Design review of a minibinder against UPF0235 protein J0J09_11950

The target is J0J09_11950, a UPF0235 family protein from Alphaproteobacteria, and the sequence used may be a single domain of it.

Target sequence: MKPAFELRPGGVRLHIRATPNAGLDRIDGFETRDDGAAVLRVRVSAVPDKGKANAALIALLARTLGVPKSAITLVAGETARFKTLEIAGDPATLADALAHLG

Starting binder, 94 residues: RPLGVSRARLRGAAGEPMAAQFVYKDFFFLVLVESDGTFSLKALRNGRVVREERGQVPVDDVELEAELVVEPDGRITVRARIRDVELRVEVTDR

Predicted complex (target, then binder):
């Protein structure tokens, strides 16, 4: 089973499922995909223009986790609904904060 | 006879935080080892901690083994072990 996030030196790597053009910005908790991989479900109201939806998603996660937007980097899935982010910060603190989003 | 078993095994150097996690239905389980050796296992449901167990391990190179077991009667047990310290939580899927 692949975890929803992994600890890294200096932060965490987070796997999400993003839904743009939703009625609201909301983090909907964790889910397990059919292949056993876990992801965090995230909805944003921003339109599916790649730059706008990705920026809204980063902003939502940043304010939810209490980190600056610059701490969050999209590293895979720029045009896909399954995305991988790297979040800079204390790994244990971030892991605990992420668990509370479930 | 369990309905399902999930396992995680992680190795960590002294002072490196480690985490293992399990997702089952609306439960999230976090096993966390902090740089000071604090060792914790939380079960969360809808973002709230419903069970928690804590321990302490030496700040040293360690291996974390963790396991989630789902029983037919809806019991979900998570165990996490480092050396001779084992943490355990149990929740029921209503």
């Amino acid at each position: 089973m692949k975890p929803a996030f992994e600890l890294r030196p200096g932060g965490v790597r987070l796997h999400i499922r993003a839904t743009p053009n939703a009625g609201l910005d909301r983090i909907d908790g964790f889910e397990t995909r059919d292949d056993g991989a876990a992801v965090l479900r995230v909805r944003v109201s921003a339109v599916p223009d790649k730059g706008k939806a990705n920026a809204a998603l980063i902003a939502l996660l940043a304010r939810t986790l209490g980190v600056p937007k610059s701490a969050i980097t999209l590293v895979a899935g720029e045009t896909a609904r399954f995305k991988t982010l790297e979040i800079a910060g204390d790994p244990a603190t971030l892991a605990d904060a992420l668990a509370h989003l479930g | 006879r369990p309905l399902g078993v999930s396992r995680a095994r992680l190795r960590g150097a002294a002072g490196e935080p480690m985490a293992a996690q399990f997702v089952y239905k609306d439960f999230f389980f976090l096993v966390l080892v902090e740089s000071d050796g604090t060792f914790s296992l939380k079960a969360l449901r809808n973002g709230r901690v419903v069970r928690e167990e804590r321990g302490q391990v030496p700040v040293d190179d360690v291996e974390l083994e963790a396991e989630l077991v789902v029983e037919p009667d809806g019991r979900i047990t998570v165990r996490a072990r480092i050396r001779d310290v084992e943490l355990r939580v149990e929740v029921t899927d209503r």

The site combines the target's C-terminal helix (P91, A92, A95, D96, A99, H100), strand residues F5, L7 and F30 to T32, and the chain ends at M1, L101 and G102. The binder faces it mainly with its second, third and fourth strands. All structures and changes in binding described here come from computation, and none has been checked by experiment.

Design 1. Given L32->K, the model expects much weaker binding than for the starting binder, which is the running best. L32, on the binder's third strand, rests against target A92. With lysine there, the complex has no reliable predicted arrangement, so the new contacts cannot be read. A charged side chain is probably a poor cover for this small nonpolar patch.

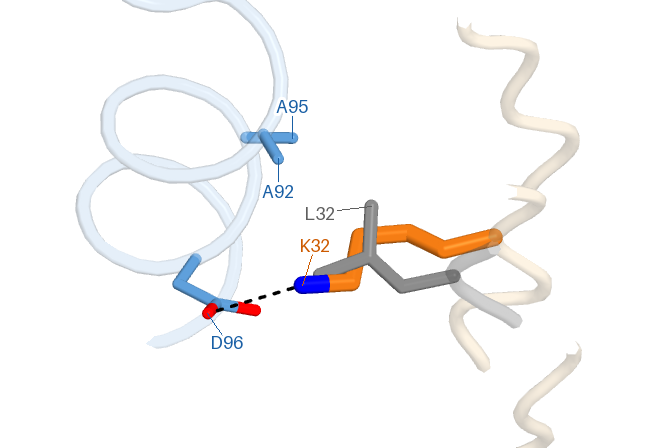
L32->K near target A92, A95 and D96, with the old side chain gray, the new one orange and target residues blue. The close-ups each come from a single predicted structure, whose polar contacts are dashed; a bond that most other predictions lack is treated as absent in the text.

Design 2. Following A19->I, predicted affinity falls sharply from the running best. On the second strand, A19 touches target L7. Isoleucine reaches both L7 and F5, and binder V49 picks up target H100. These added contacts do not explain the loss, though a bulky, branched side chain may fit badly where a methyl group sits.

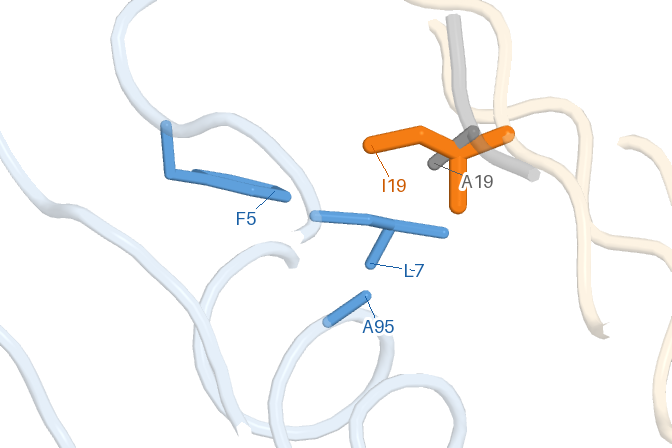
A19->I beside target F5, L7 and A95.

Design 3. I'd call K42->L a predicted loser against the running best. K42, on the fourth strand, forms a salt bridge with target D96, whereas leucine only leans on H100. The binder also shifts: its Q21 trades hydrogen bonds to the backbone of target A4 and F5 for one to L7, and its P17 meets target D90. The charge pair plausibly helps hold the binder in register.

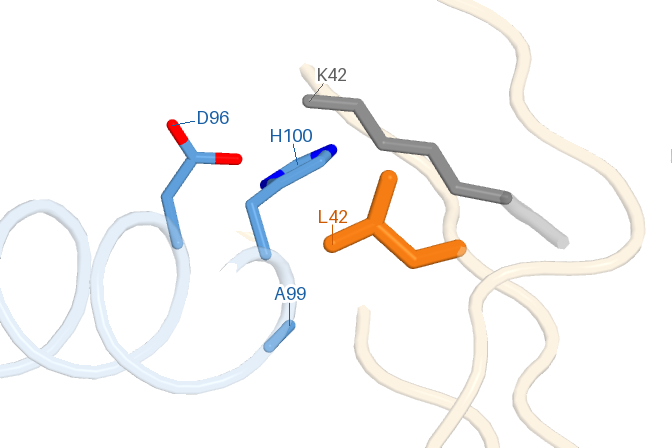
K42->L with target D96, A99 and H100.

Design 4. With G47->D, the model expects binding to stay about level, and the running best stands. This binder loop residue makes a backbone-to-backbone hydrogen bond with target G102 both before and after the swap. That bond needs no particular side chain, which may be why aspartate is tolerated.

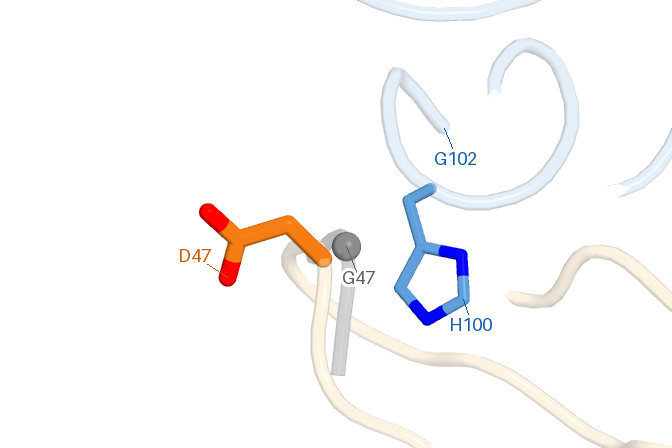
G47->D near target H100 and G102.

Design 5. After F28->L, computed affinity is far below that of the running best. F28, on the third strand, lies against target F5, F30 and A99. Leucine contacts P3 and F5 instead, in a displaced complex where binder Q21 loses its hydrogen bond to target A4 and moves toward L7. The smaller hydrocarbon seems unable to span the strands and helix as the ring does.

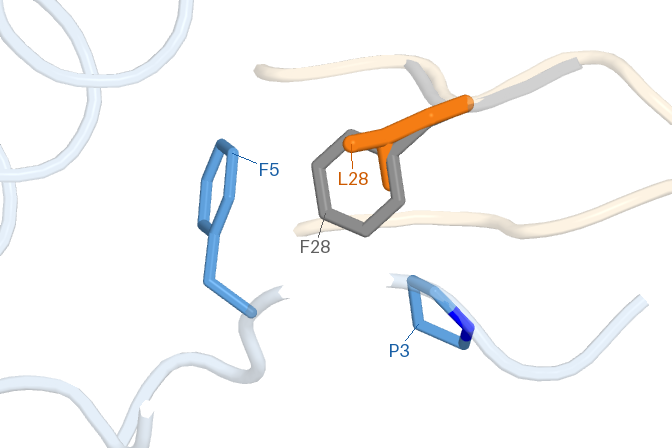
F28->L with target P3 and F5, the old binder laid onto the new pose.

Design 6. I'd rate F28->M a loser for predicted binding, by a plain margin against the running best. Methionine also keeps target F5 and finds P3 while giving up F30 and A99. The binder slides again, with its A19 moving from target L7 to A92. A longer, flexible nonpolar chain apparently cannot stand in for the ring either.

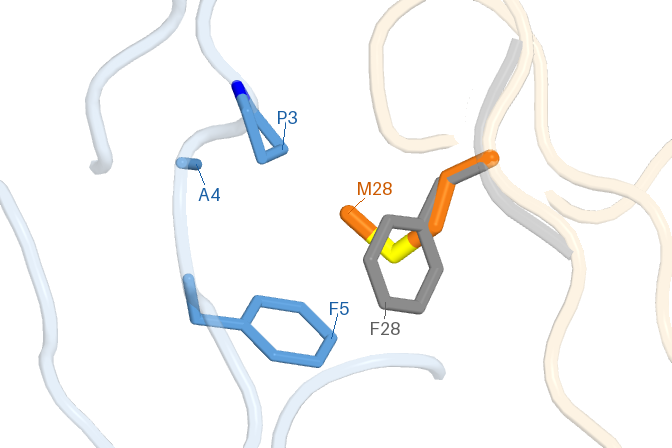
F28->M with target P3, A4 and F5, the old binder laid onto the new pose.

Design 7. Given Q21->I, the model expects weaker binding than for the running best. On the second strand, Q21 rests on target P3 and F5 and hydrogen-bonds to the backbone of A4 and F5. Isoleucine keeps the packing but cannot make those bonds. Binder V23 and L30 lose target F30 and F5 respectively, while P17 and E34 gain target P91 and A92. Branching close to the backbone may disturb the neighbouring fit.

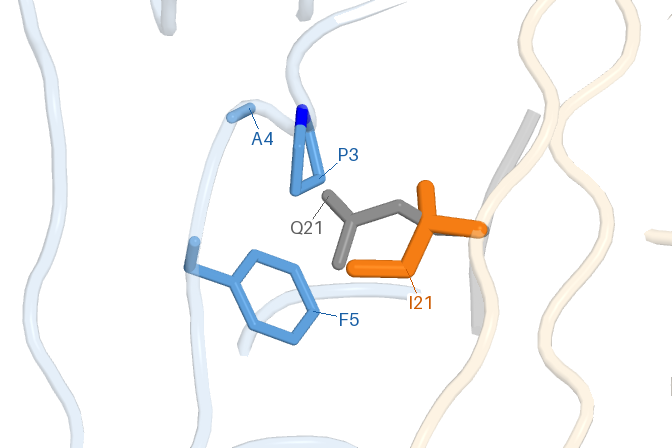
Q21->I against target P3, A4 and F5.

Design 8. Following Q21->M, predicted affinity rises, and this design becomes the running best. Methionine lies along target P3, A4 and F5 with no contacts lost elsewhere. It gives up glutamine's hydrogen bonds just as isoleucine does, so those bonds look dispensable. The difference is probably shape, since an unbranched chain can settle along the target's strand.

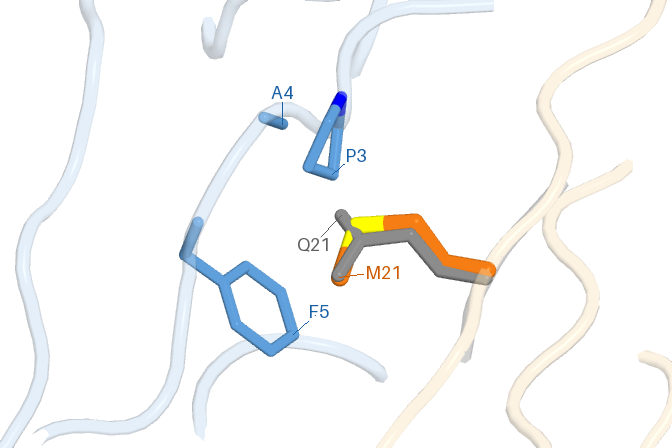
Q21->M against target P3, A4 and F5.

Design 9. I'd call F28->N a predicted winner, and it joins M21 in the new running best. In place of the ring's contacts with target F5, F30 and A99, asparagine hydrogen-bonds to the backbone of A99 and L101. Its amide suits the end of a helix, where backbone groups lack their usual partners, and offers something leucine and methionine cannot. Binder M21 leaves target P3 and A4 for F30, P17 gains L7 and P91, and G47 loses its bond to G102. M21 may be covering for the missing ring, but N28 is not tried without it.

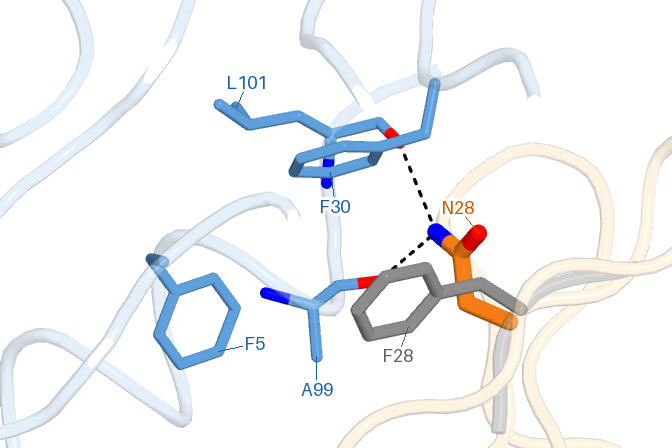
F28->N among target F5, F30, A99 and L101.

Design 10. With L44->A, the model expects binding to be greatly diminished relative to the running best. L44, on the fourth strand, covers target A99 and H100, while alanine only grazes A99. Binder V49 reaches H100, and L30 comes off target D96. The likely cost is lost nonpolar cover over the helix, which V49 does not make up.

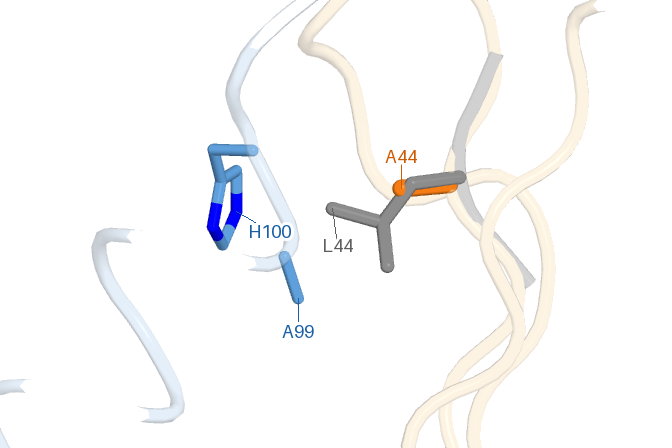
L44->A beside target A99 and H100.

Design 11. After K42->F, computed affinity drops below the running best. The salt bridge to target D96 disappears and the ring finds no lasting partner. Binder P17 also loses target L7 and P91, and L30 loses D96. Both nonpolar replacements for K42 fare worse, which suggests that its charge is what counts.

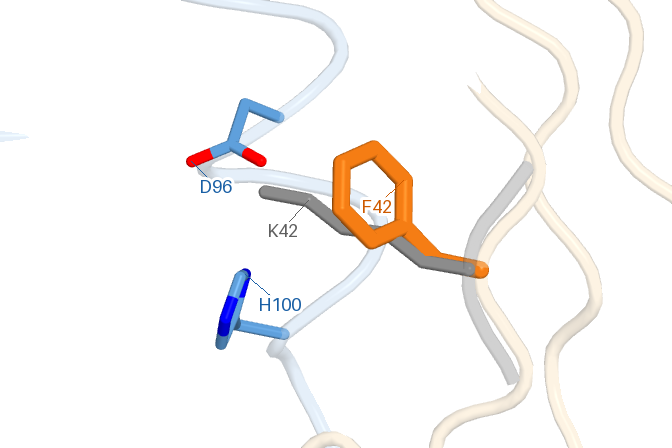
K42->F near target D96 and H100.

Design 12. I'd call S6->T neutral for predicted binding, so it is not kept. On the first strand, serine hardly reaches target M1, and threonine makes fuller contact. Covering a probably mobile chain end seems to be worth little. Binder L30 loses target D96 here too, so that loss alone is a poor explanation for setbacks in other designs.

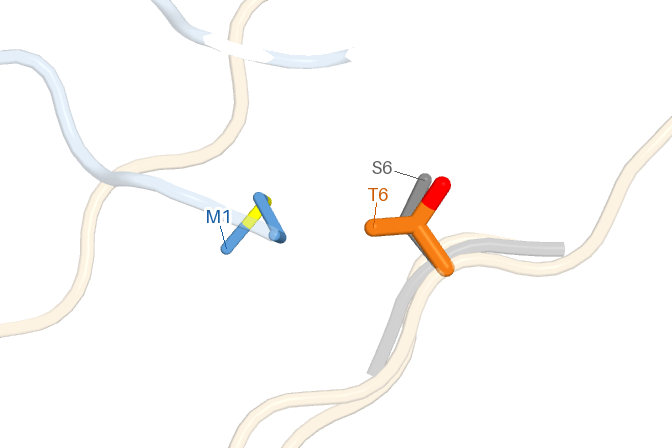
S6->T next to target M1.

Design 13. Given M21->F, the model expects much the same binding, and the running best keeps methionine. M21 now sits on target F5, F30 and A99, and phenylalanine holds all of these and adds A4. Binder L30 gains target A95, while P17 loses L7. This hydrophobic patch appears to accept a ring as readily as a flexible chain.

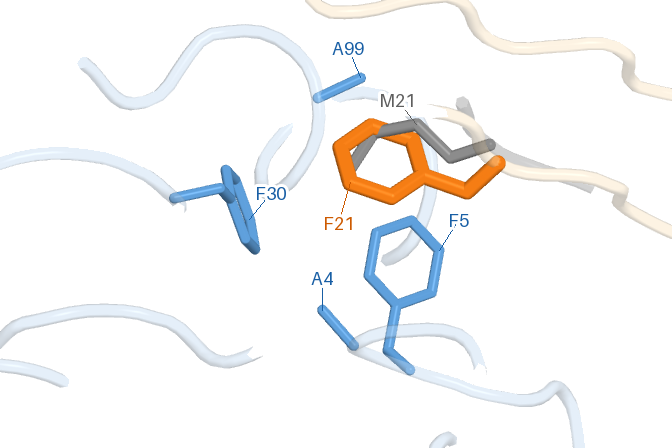
M21->F among target A4, F5, F30 and A99.

Design 14. Following E34->Q, predicted affinity holds at about the level of the running best, which stays in place. Both side chains, on the third strand, only skim target A92. Neither has a polar partner on the target, so removing the charge probably changes little.

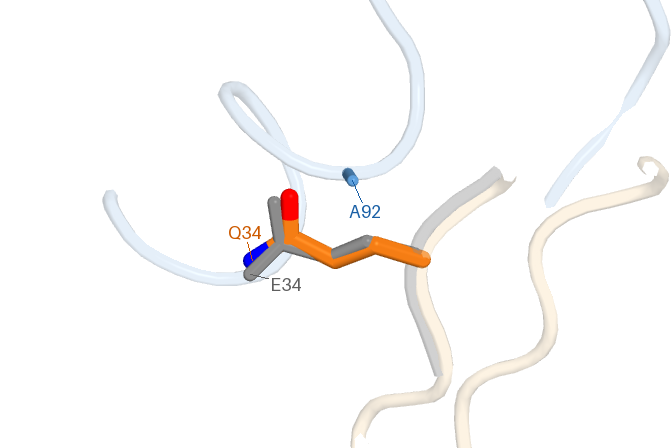
E34->Q near target A92.

Design 15. I'd rate P17->Y a heavy loser against the running best in the predictions. P17, in a binder loop, nestles against target L7 and P91. Tyrosine leaves L7, lies on P91 and A92 and hydrogen-bonds to D90, while binder E34 closes on A92. The new contacts look favorable and do not account for the result, though the large ring may be hard to house at the start of the helix.

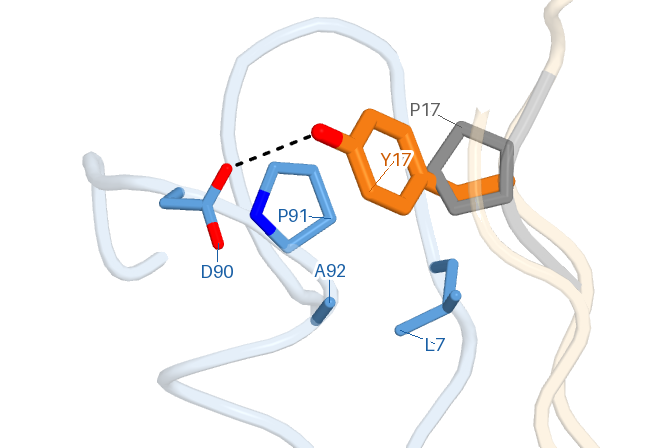
P17->Y with target L7, D90, P91 and A92.

Design 16. With N28->L, the model expects far weaker binding than for the running best. Leucine touches target F30 and A99 but cannot make the hydrogen bonds to A99 and L101. Binder M21 leaves A99 and returns to P3 and A4, and L30 moves from D96 to F5. Leucine is similar in size to asparagine and fares badly with either Q21 or M21, which points to the amide as the source of asparagine's advantage.

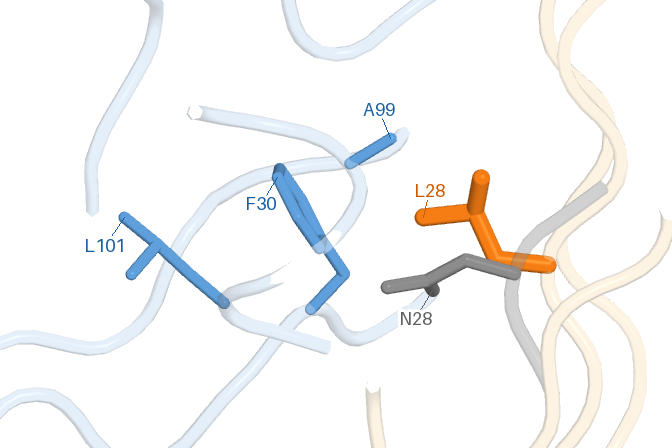
N28->L beside target F30, A99 and L101.

Design 17. After M18->W, computed affinity falls far below the running best. This second-strand residue is only in marginal contact with target L7 in either form. Elsewhere, binder M21 gains packing and a backbone hydrogen bond with target A4, F22 meets K2, and P17 loses L7. The contacts give no clear cause; the bulky ring may disturb the binder's own strand.

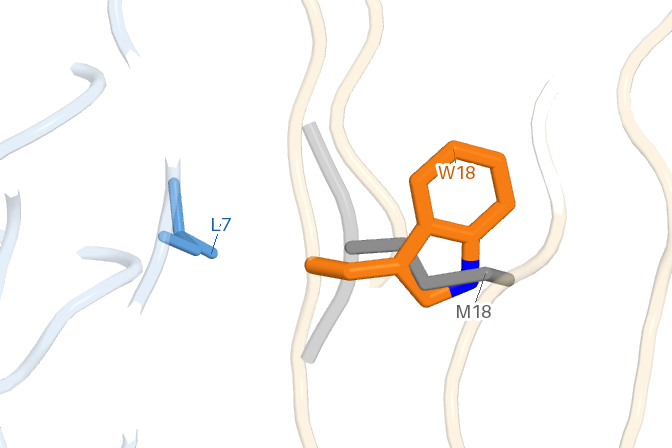
M18->W near target L7.

Design 18. I'd call N46->H a draw for predicted binding, leaving the running best as it is. Asparagine and histidine in this binder loop both just brush target G102. The position seems too peripheral for an exchange of polar side chains to matter.

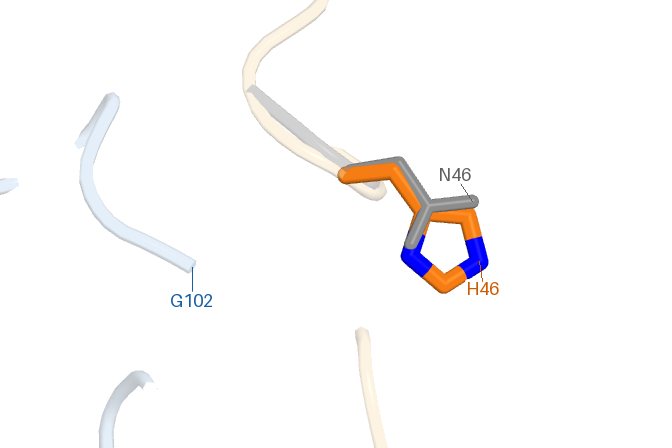
N46->H near target G102.

Design 19. Given P17->A, the model expects essentially unaltered binding, and the running best retains proline. Firm contact with target L7 and P91 gives way to light contact with L7, P91 and A92. Proline's packing therefore seems to add little. Taken with the tyrosine result, this suggests that compactness matters more here than close contact.

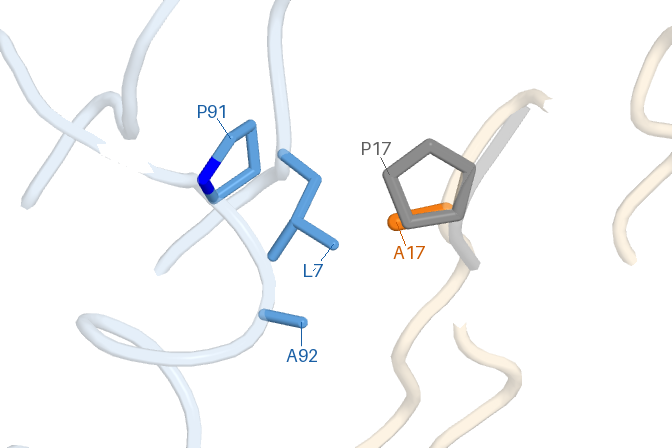
P17->A with target L7, P91 and A92.

The best design overall is design 9, which carries Q21->M + F28->N. It is predicted to bind far better than the starting binder, and its interface is modelled with confidence.

Final sequence: RPLGVSRARLRGAAGEPMAAMFVYKDFNFLVLVESDGTFSLKALRNGRVVREERGQVPVDDVELEAELVVEPDGRITVRARIRDVELRVEVTDR

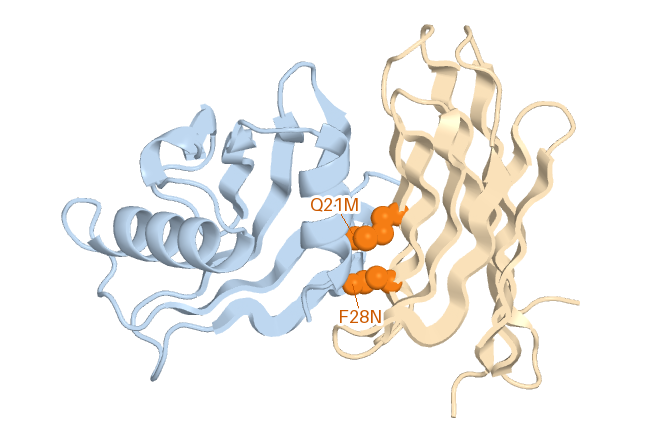
The whole final complex, with the target pale blue, the binder pale orange and the side chains that differ from the start as orange spheres.

For this target, the predictions favor a binder that covers the nonpolar surface shared by the strands and helix and anchors it with well-placed polar groups. Binder position 21 should carry methionine or phenylalanine over target F5, F30 and A99. Alongside M21, position 28 does best as asparagine, bonding to the backbone of target A99 and L101. Along the helix, the predictions favor leucine at 32 on target A92, lysine at 42 paired with D96, and leucine at 44 over A99 and H100. Near target L7 and P91 they favor small residues: proline or alanine at 17 and alanine at 19. Binder F22, V23 and L30 also contact the target, but are not varied.

The swaps predicted to hurt are bulky residues at binder positions 17, 18 and 19, isoleucine at 21, leucine or methionine at 28, lysine at 32, nonpolar residues at 42 and a shortened side chain at 44. The swaps tried at the edges, at 6, 34, 46 and 47, make little computed difference, and added contacts alone are no guide to better predicted binding.